Researcher: The target is a peptidylprolyl isomerase from Sphingobacterium, with this sequence: MINICLLAVTLLSISCQSNISNLKTKDYQAISNRDTAYLRLTKHDNFFYGHYLVNYGGSSKDSGEIRGNILGDTLKGDYFYYPRSGGVKKRSPFALLQKGSTLKLGTGSVMSFMDIPYYSPSIPINYDDVKFIFHEITTKN

The starting minibinder is: GLSKEERIEILVELAKDPEVFGGRNMIAEVAIDEAEEKGDKELVEKLEKAAFEGDIDVLREGIKELDEETVKRLVEFFKELYPDNPIFDKA

Predicted structure:
Amino acid sequence: MINICLLAVTLLSISCQSNISNLKTKDYQAISNRDTAYLRLTKHDNFFYGHYLVNYGGSSKDSGEIRGNILGDTLKGDYFYYPRSGGVKKRSPFALLQKGSTLKLGTGSVMSFMDIPYYSPSIPINYDDVKFIFHEITTKN
Amino acid sequence: GLSKEERIEILVELAKDPEVFGGRNMIAEVAIDEAEEKGDKELVEKLEKAAFEGDIDVLREGIKELDEETVKRLVEFFKELYPDNPIFDKA
């Protein structure tokens, strides 16, 4: 009786852990020329957060955190990062378009309000000529 | 015009509105920047979490710490970007 309950709990724990990991947090990679971008994305209701890293030519990187809102197939928010050039932490707008199983990193017209950069809502974000198209990957950890 | 308290409630409603895309993030970032400038590290951490979790009571706390001029600038910023949003009919 106790052994059967322990086995069932163990199997449920393994199954729940695997399913929860696959449903809530996904890892993505995009490659453009010599640059490789990694994205770890967690969605929660109409919000997202995660980590975004760009490795430039294998020798330098931007790395940091993203967070924002989800509306339909669009994820818009901010990227808070330590730039490859060094110096203080920076902030930039961050936008993804979900297209099937991929995510396209958009480029918009950057405006500023009280030193906070944002993409102008009056100019469409460009998802057609993007540097990075993210594909889901499986990572160990 | 509007009182500071009325403007604060406009900002709270904009932070909850998913069609005001990026509204919660912008409002939270202004409040976080002010808290950082004042050296209030505890409020900074609360606001960063609240921006992600959508904790409106914590966001309101941060907005209340803004001076009236900043609150006015935020409201006018959103009004210029979203002039047809019915939230501004309350003004």

Modeller: All the structures and binding effects here are computed, and none is measured.

Researcher: What happens with F21W and L81F in the binder?

Modeller: This variant is predicted to bind about as tightly as the start, which remains the baseline. The binder's loop residue Phe21 rests against target Leu71 and Lys76, while tryptophan keeps only Lys76. In helix 5, Phe81 adds target Tyr118 to leucine's contact with Pro121. The loss and gain may offset each other.

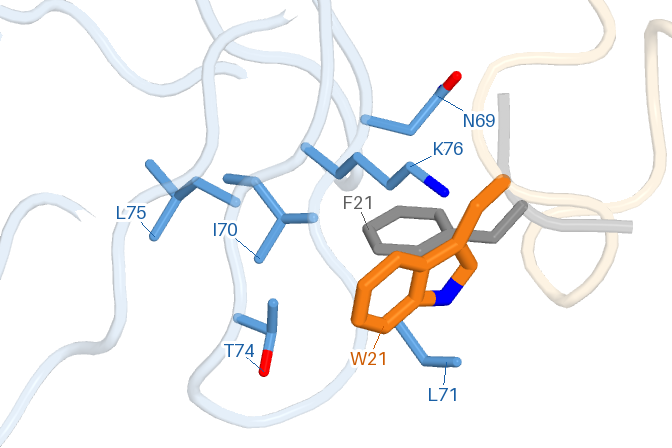
F21W beside target Leu71 and Lys76, with the old side chain gray, the new one orange and target residues blue. In every panel, a dashed line is a polar contact in that particular model; only those that persist from model to model count as bonds in the text.

Researcher: And V30I, F52L and F77M?

Modeller: Predicted binding is weaker. Ile30 trades target Met114 for Phe113, Leu52 adds target Arg67 to Tyr49, and Met77 still meets target Phe113 and Tyr118, though without an aromatic ring. Elsewhere, binder Asn25 loses its hydrogen bond to the Arg67 backbone, and Glu29 leaves target Ile116. Those losses may matter, but no single mutation can be blamed.

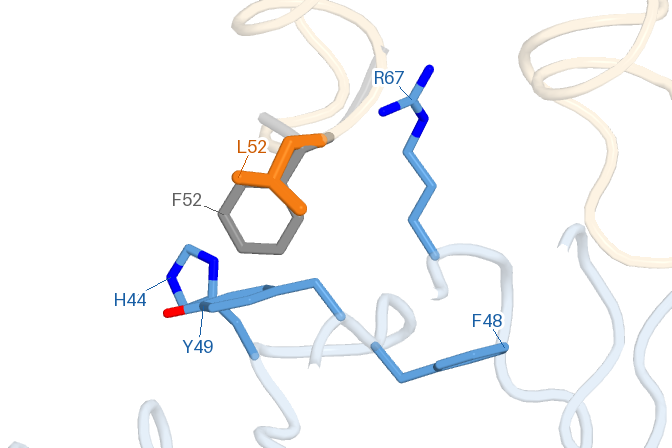
F52L near target Tyr49 and Arg67.

Researcher: What about F21S, T70L and F77V?

Modeller: The variant is predicted to bind far more weakly, and it has no reliable bound arrangement to inspect. Two large rings give way to small side chains, so a plausible cause is lost packing: Phe21 against target Leu71 and Lys76, and Phe77 against target Phe113 and Tyr118.

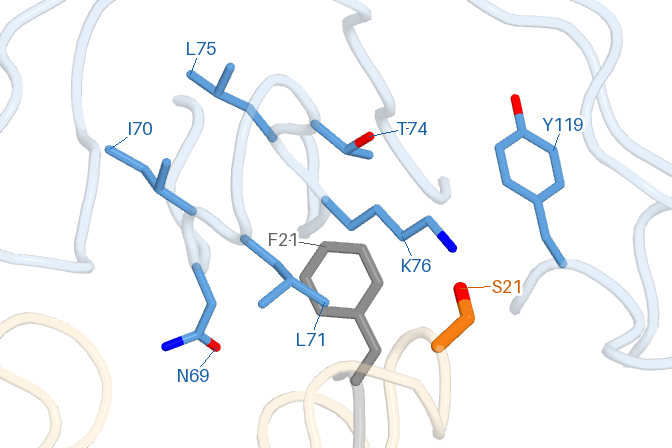
F21S with target Leu71, Lys76 and their neighbours.

Researcher: How do E29L, F52R and L74V fare?

Modeller: This variant is predicted to bind more tightly, and all three mutations enter the baseline. In helix 2, Leu29 gives up glutamate's salt bridges to target Arg67 and Arg91 but stays against Phe80 and Ile116. Arg52 in helix 3 keeps target Tyr49, and Val74 in helix 5 keeps target Phe113. With no new partners, the contacts don't explain the gain.

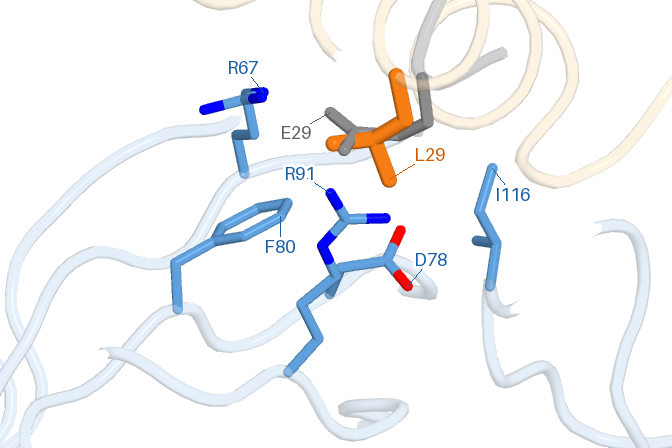
E29L among target Arg67, Phe80, Arg91 and Ile116.

Researcher: From there, what do M26Q and L29E do?

Modeller: They weaken predicted binding. Met26 in helix 2 lies against target Phe113, Ile116 and Tyr118, whereas glutamine reaches only Tyr118. Glu29 regains a salt bridge to target Arg67 but loses Ile116. Both side chains become more polar, and poorer coverage of this hydrophobic patch may be the cost.

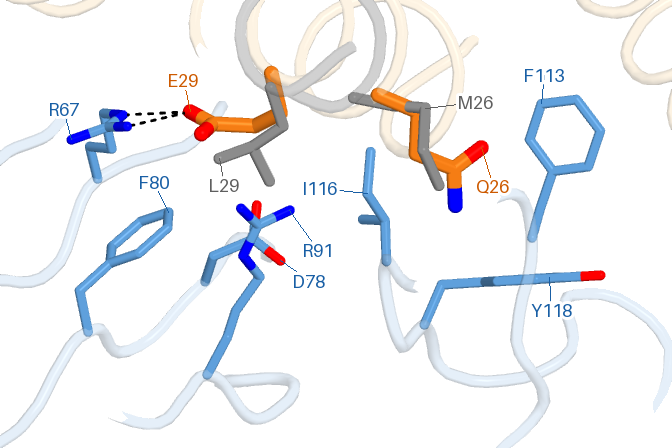
L29E and M26Q with target Arg67, Phe80, Phe113, Ile116 and Tyr118.

Researcher: And G22S, E53G and V74W?

Modeller: That combination is predicted to bind more weakly. Ser22 gains a hydrogen bond to target Asp78, Gly53 grazes target Phe47, and Trp74 extends beyond target Phe113 to Met114 and Ile116. These added contacts don't account for the decline. Glycine may destabilize helix 3, or tryptophan may be too bulky.

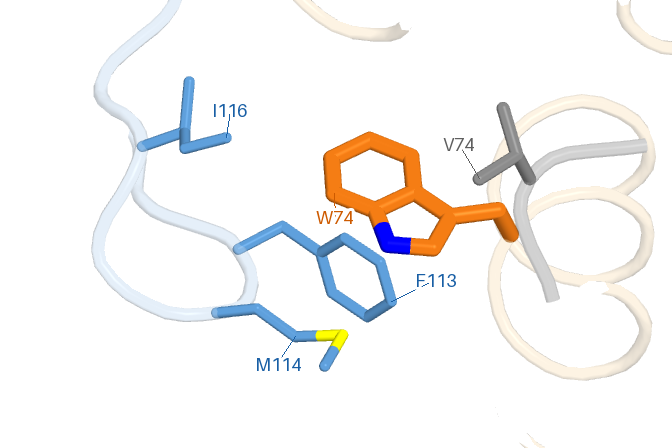
V74W beside target Phe113, Met114 and Ile116.

Researcher: What comes of M26E with F77E?

Modeller: Binding is predicted to be far weaker, and the binder cannot be placed with confidence. Met26 and Phe77 both cover target Phe113 and Tyr118 in the baseline. Burying two carboxylates there would strip away their water with no opposite charge to compensate, which probably explains the result.

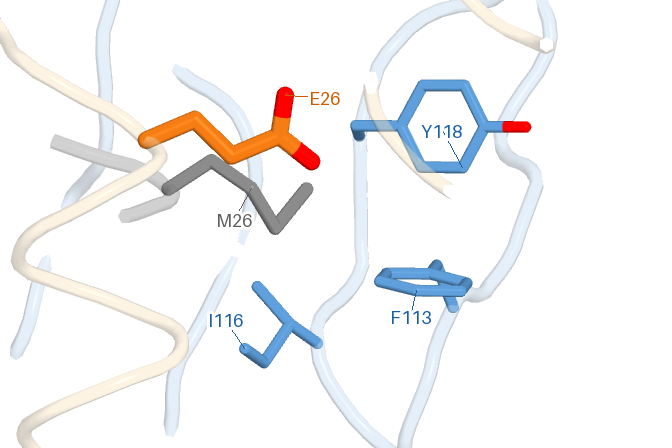
M26E, laid onto the baseline's pose, near target Phe113, Ile116 and Tyr118.

Researcher: How about F21N, L29D and L81Q?

Modeller: Predicted binding is essentially unchanged, so the baseline stays. Asn21 gives up broad packing around target Leu71 and Lys76, and Gln81 only brushes target Tyr118 and Pro121. Asp29 forms salt bridges with target Arg67 and Arg91, though it sits near the like-charged Asp78. The bridges may compensate for the lost packing.

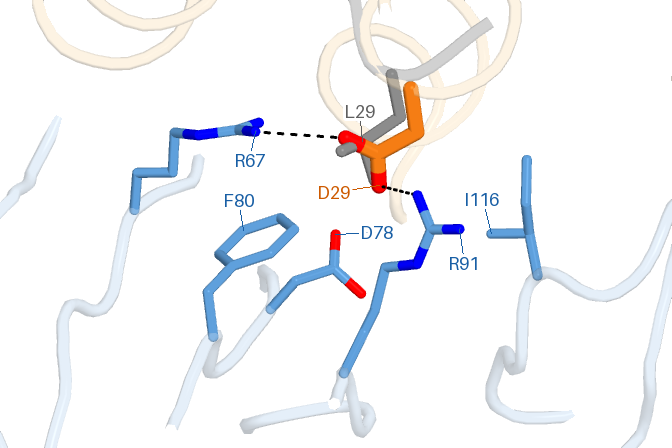
L29D among target Arg67, Asp78 and Arg91.

Researcher: And M26F, D33N and L81D?

Modeller: This variant is predicted to bind more weakly. Phe26 keeps methionine's partners, Asn33 turns a salt bridge with target Arg91 into a hydrogen bond, and Asp81 sets a charge against target Pro121. Binder Ala51 also loses target Arg67. The rigid ring or either change of charge could be responsible.

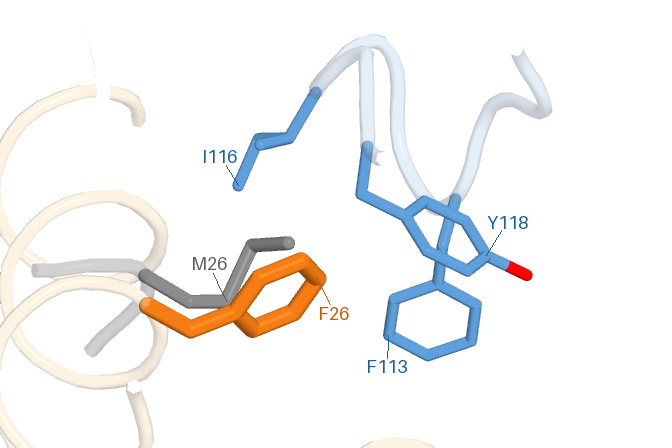
M26F with target Phe113, Ile116 and Tyr118.

Researcher: What do R73W and F77Y give?

Modeller: Much weaker predicted binding, with no dependable placement on the target. In the baseline, Arg73 lies along target Met114, and Phe77 meets target Phe113 and Tyr118. This face of helix 5 may lack room for an indole or an added hydroxyl, but their effects can't be separated.

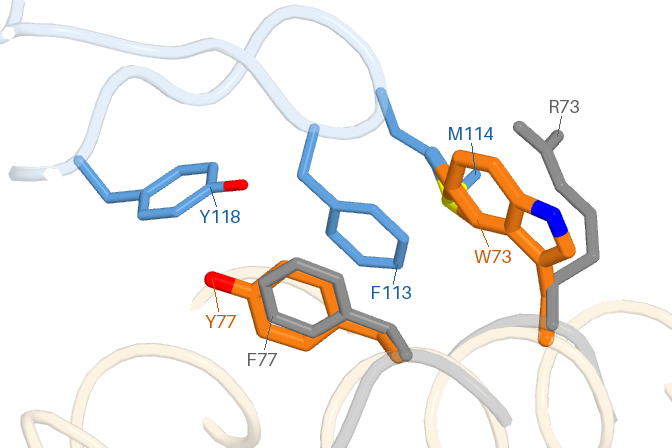
R73W and F77Y with target Phe113, Met114 and Tyr118.

Researcher: What about L29E with T70I?

Modeller: This variant is predicted to bind more tightly and becomes the baseline. Thr70 in helix 5 scarcely reaches target Met114, while isoleucine settles against it, a suitable nonpolar pairing. Glu29 forms a salt bridge with target Arg67 and keeps Phe80 and Ile116, despite nearby Asp78. L29E accompanied a loss when paired with M26Q, so its partner mutation seems to matter, though neither is tested alone.

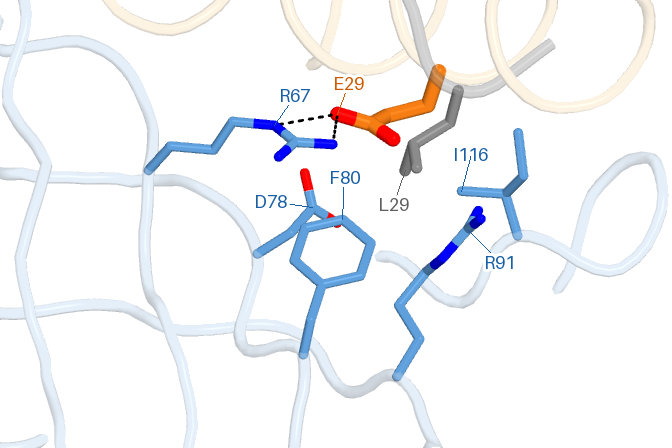
L29E among target Arg67, Asp78, Phe80 and Ile116.

Researcher: And F21M, D33W and R73I?

Modeller: There is no appreciable change in predicted binding, although the binder shifts. Position 21 moves from target Tyr118 to Lys76 and Tyr119, and position 73 from target Met114 to Phe113. Trp33 exchanges the salt bridge with target Arg91 for packing against Met114 and Ile116, and binder Glu29 loses its bridge too. New packing may balance the lost charge pairs.

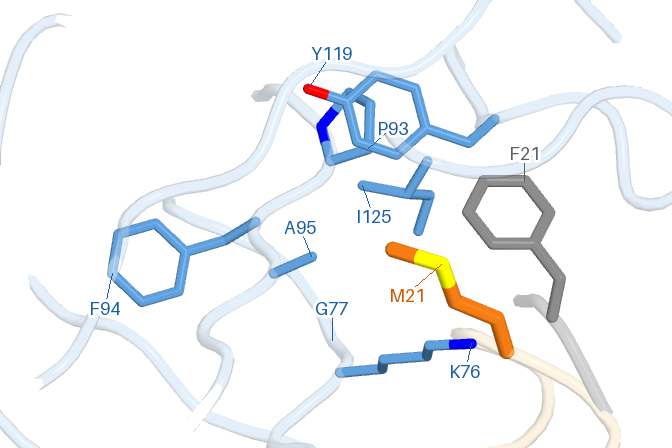
F21M near target Lys76 and Tyr119, with the old binder laid onto the new pose.

Researcher: How do F21K, R24F and D33N compare?

Modeller: The variant is predicted to bind about as tightly as the baseline. Lys21 touches target Leu71 in place of Tyr118. Phe24 in helix 2 keeps target Phe47 but loses arginine's hydrogen bond to Asn69, and Asn33 holds target Arg91 by a hydrogen bond instead of a salt bridge. The effects could be small or could cancel.

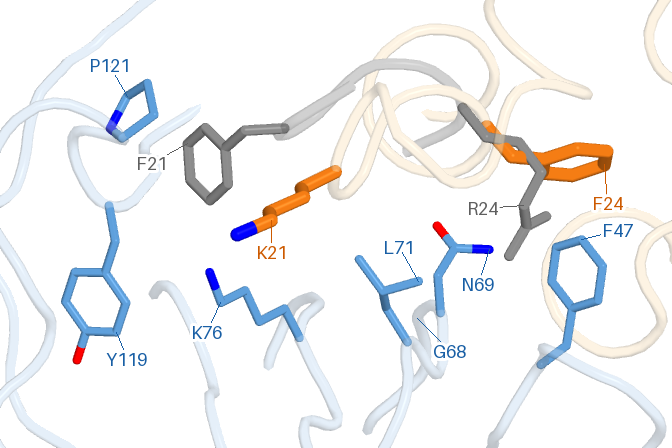
R24F and F21K with target Phe47, Asn69 and Leu71.

Researcher: What about R24T, D33R and E53L?

Modeller: Predicted binding stays level. Thr24 preserves the contacts with target Phe47 and Asn69, and Leu53 reaches target Tyr49. Arg33 faces the like charge of target Arg91 but hydrogen bonds to the backbone of Met114 and Asp115. Target Arg67 loses its bridge to binder Glu29 while gaining hydrogen bonds with binder Asn25, apparently an even trade overall.

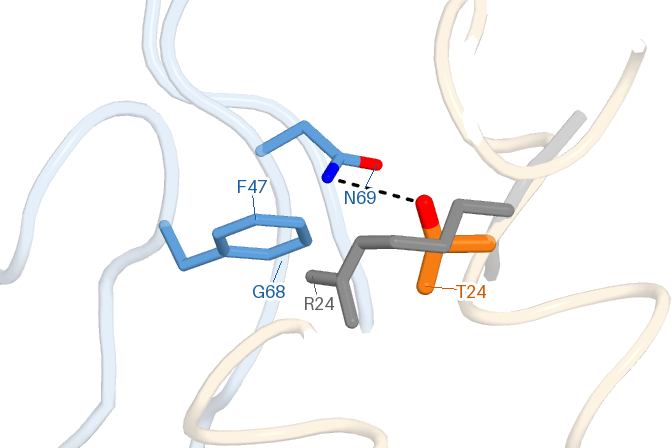
R24T beside target Phe47, Gly68 and Asn69.

Researcher: And K41E alone?

Modeller: It makes little difference to predicted binding, and the baseline stands. Neither side chain at this helix 3 position has a lasting contact with the target, which probably explains why reversing the charge is tolerated.

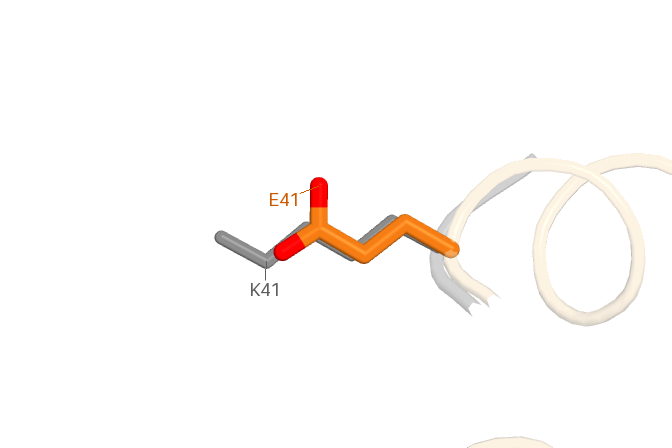
K41E, with no target residue close enough to draw.

Researcher: And R24F alone?

Modeller: The variant is predicted to bind more tightly, so Phe24 joins the baseline. It gives up the hydrogen bond to target Asn69 and sets an aromatic ring against Phe47, plausibly a better match than arginine. Binder Asn25 gains hydrogen bonds to target Asn69 and Asp78, though Met26 loses target Phe113. This suggests that F21K and D33N, singly or together, masked the benefit earlier.

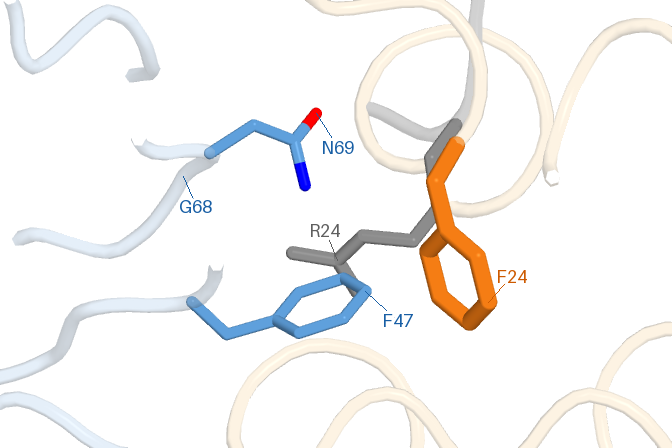
R24F beside target Phe47, Gly68 and Asn69.

Researcher: What does E53K do?

Modeller: It leaves the design predicted to bind more weakly. Both side chains only skim target His44 and Phe47, so direct contacts offer little explanation. Binder Arg52 gains a salt bridge to target Glu65, while Asn25 loses its packing with target Gly68 and its backbone hydrogen bond to Asn69. The effect may be indirect.

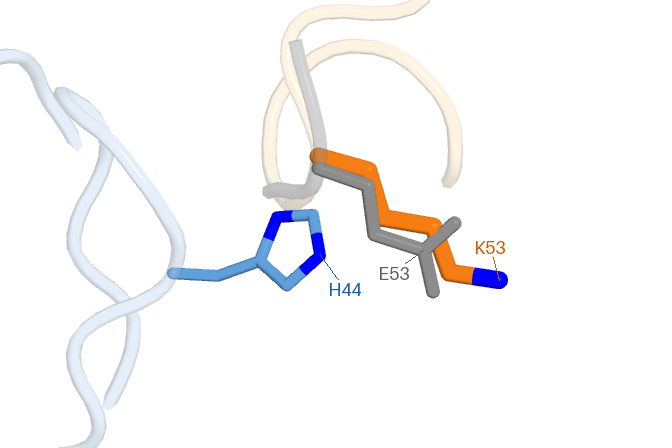
E53K near target His44.

Researcher: Which design is best overall?

Modeller: The one carrying R24F, F52R, T70I and L74V, with position 29 back at glutamate. It is predicted to bind far more tightly than the start, with a confidently modelled interface. Its sequence is: GLSKEERIEILVELAKDPEVFGGFNMIAEVAIDEAEEKGDKELVEKLEKAAREGDIDVLREGIKELDEEIVKRVVEFFKELYPDNPIFDKA

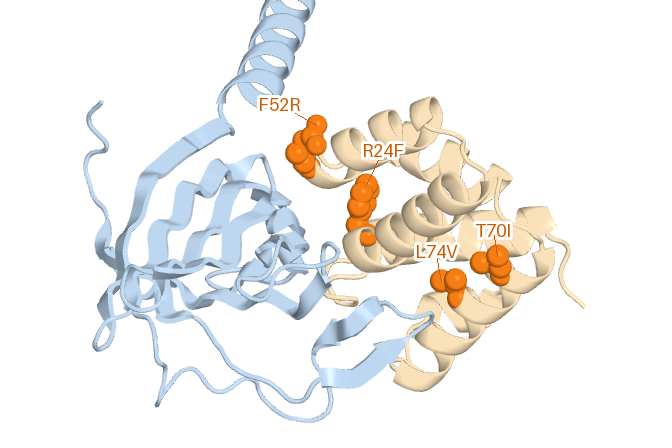
The whole final complex, with the target pale blue, the binder pale orange and side chains that differ from the start as orange spheres.

Researcher: What does this target want from a binder?

Modeller: The predictions favor nonpolar cover for target Phe113, Met114, Ile116 and Tyr118, supplied by binder Met26, Val30, Ile70, Val74 and Phe77. They also favor phenylalanine at binder position 24 against target Phe47, the only gain traced to a single mutation.

Alongside that packing, binder Glu29 and Asp33 offer acids to target Arg67 and Arg91, Asn25 supplies hydrogen bonds, and Arg52 lies against target Tyr49. The salt bridges appear exchangeable for other contacts, and binder positions 21 and 81 accept varied side chains in some combinations.

The predictions argue against lysine at binder position 53. With less certainty, because these mutations come in groups, they also disfavor polar or aromatic replacements for Met26, tryptophan at 74, and replacing Phe77, which changes in every variant with a large predicted loss.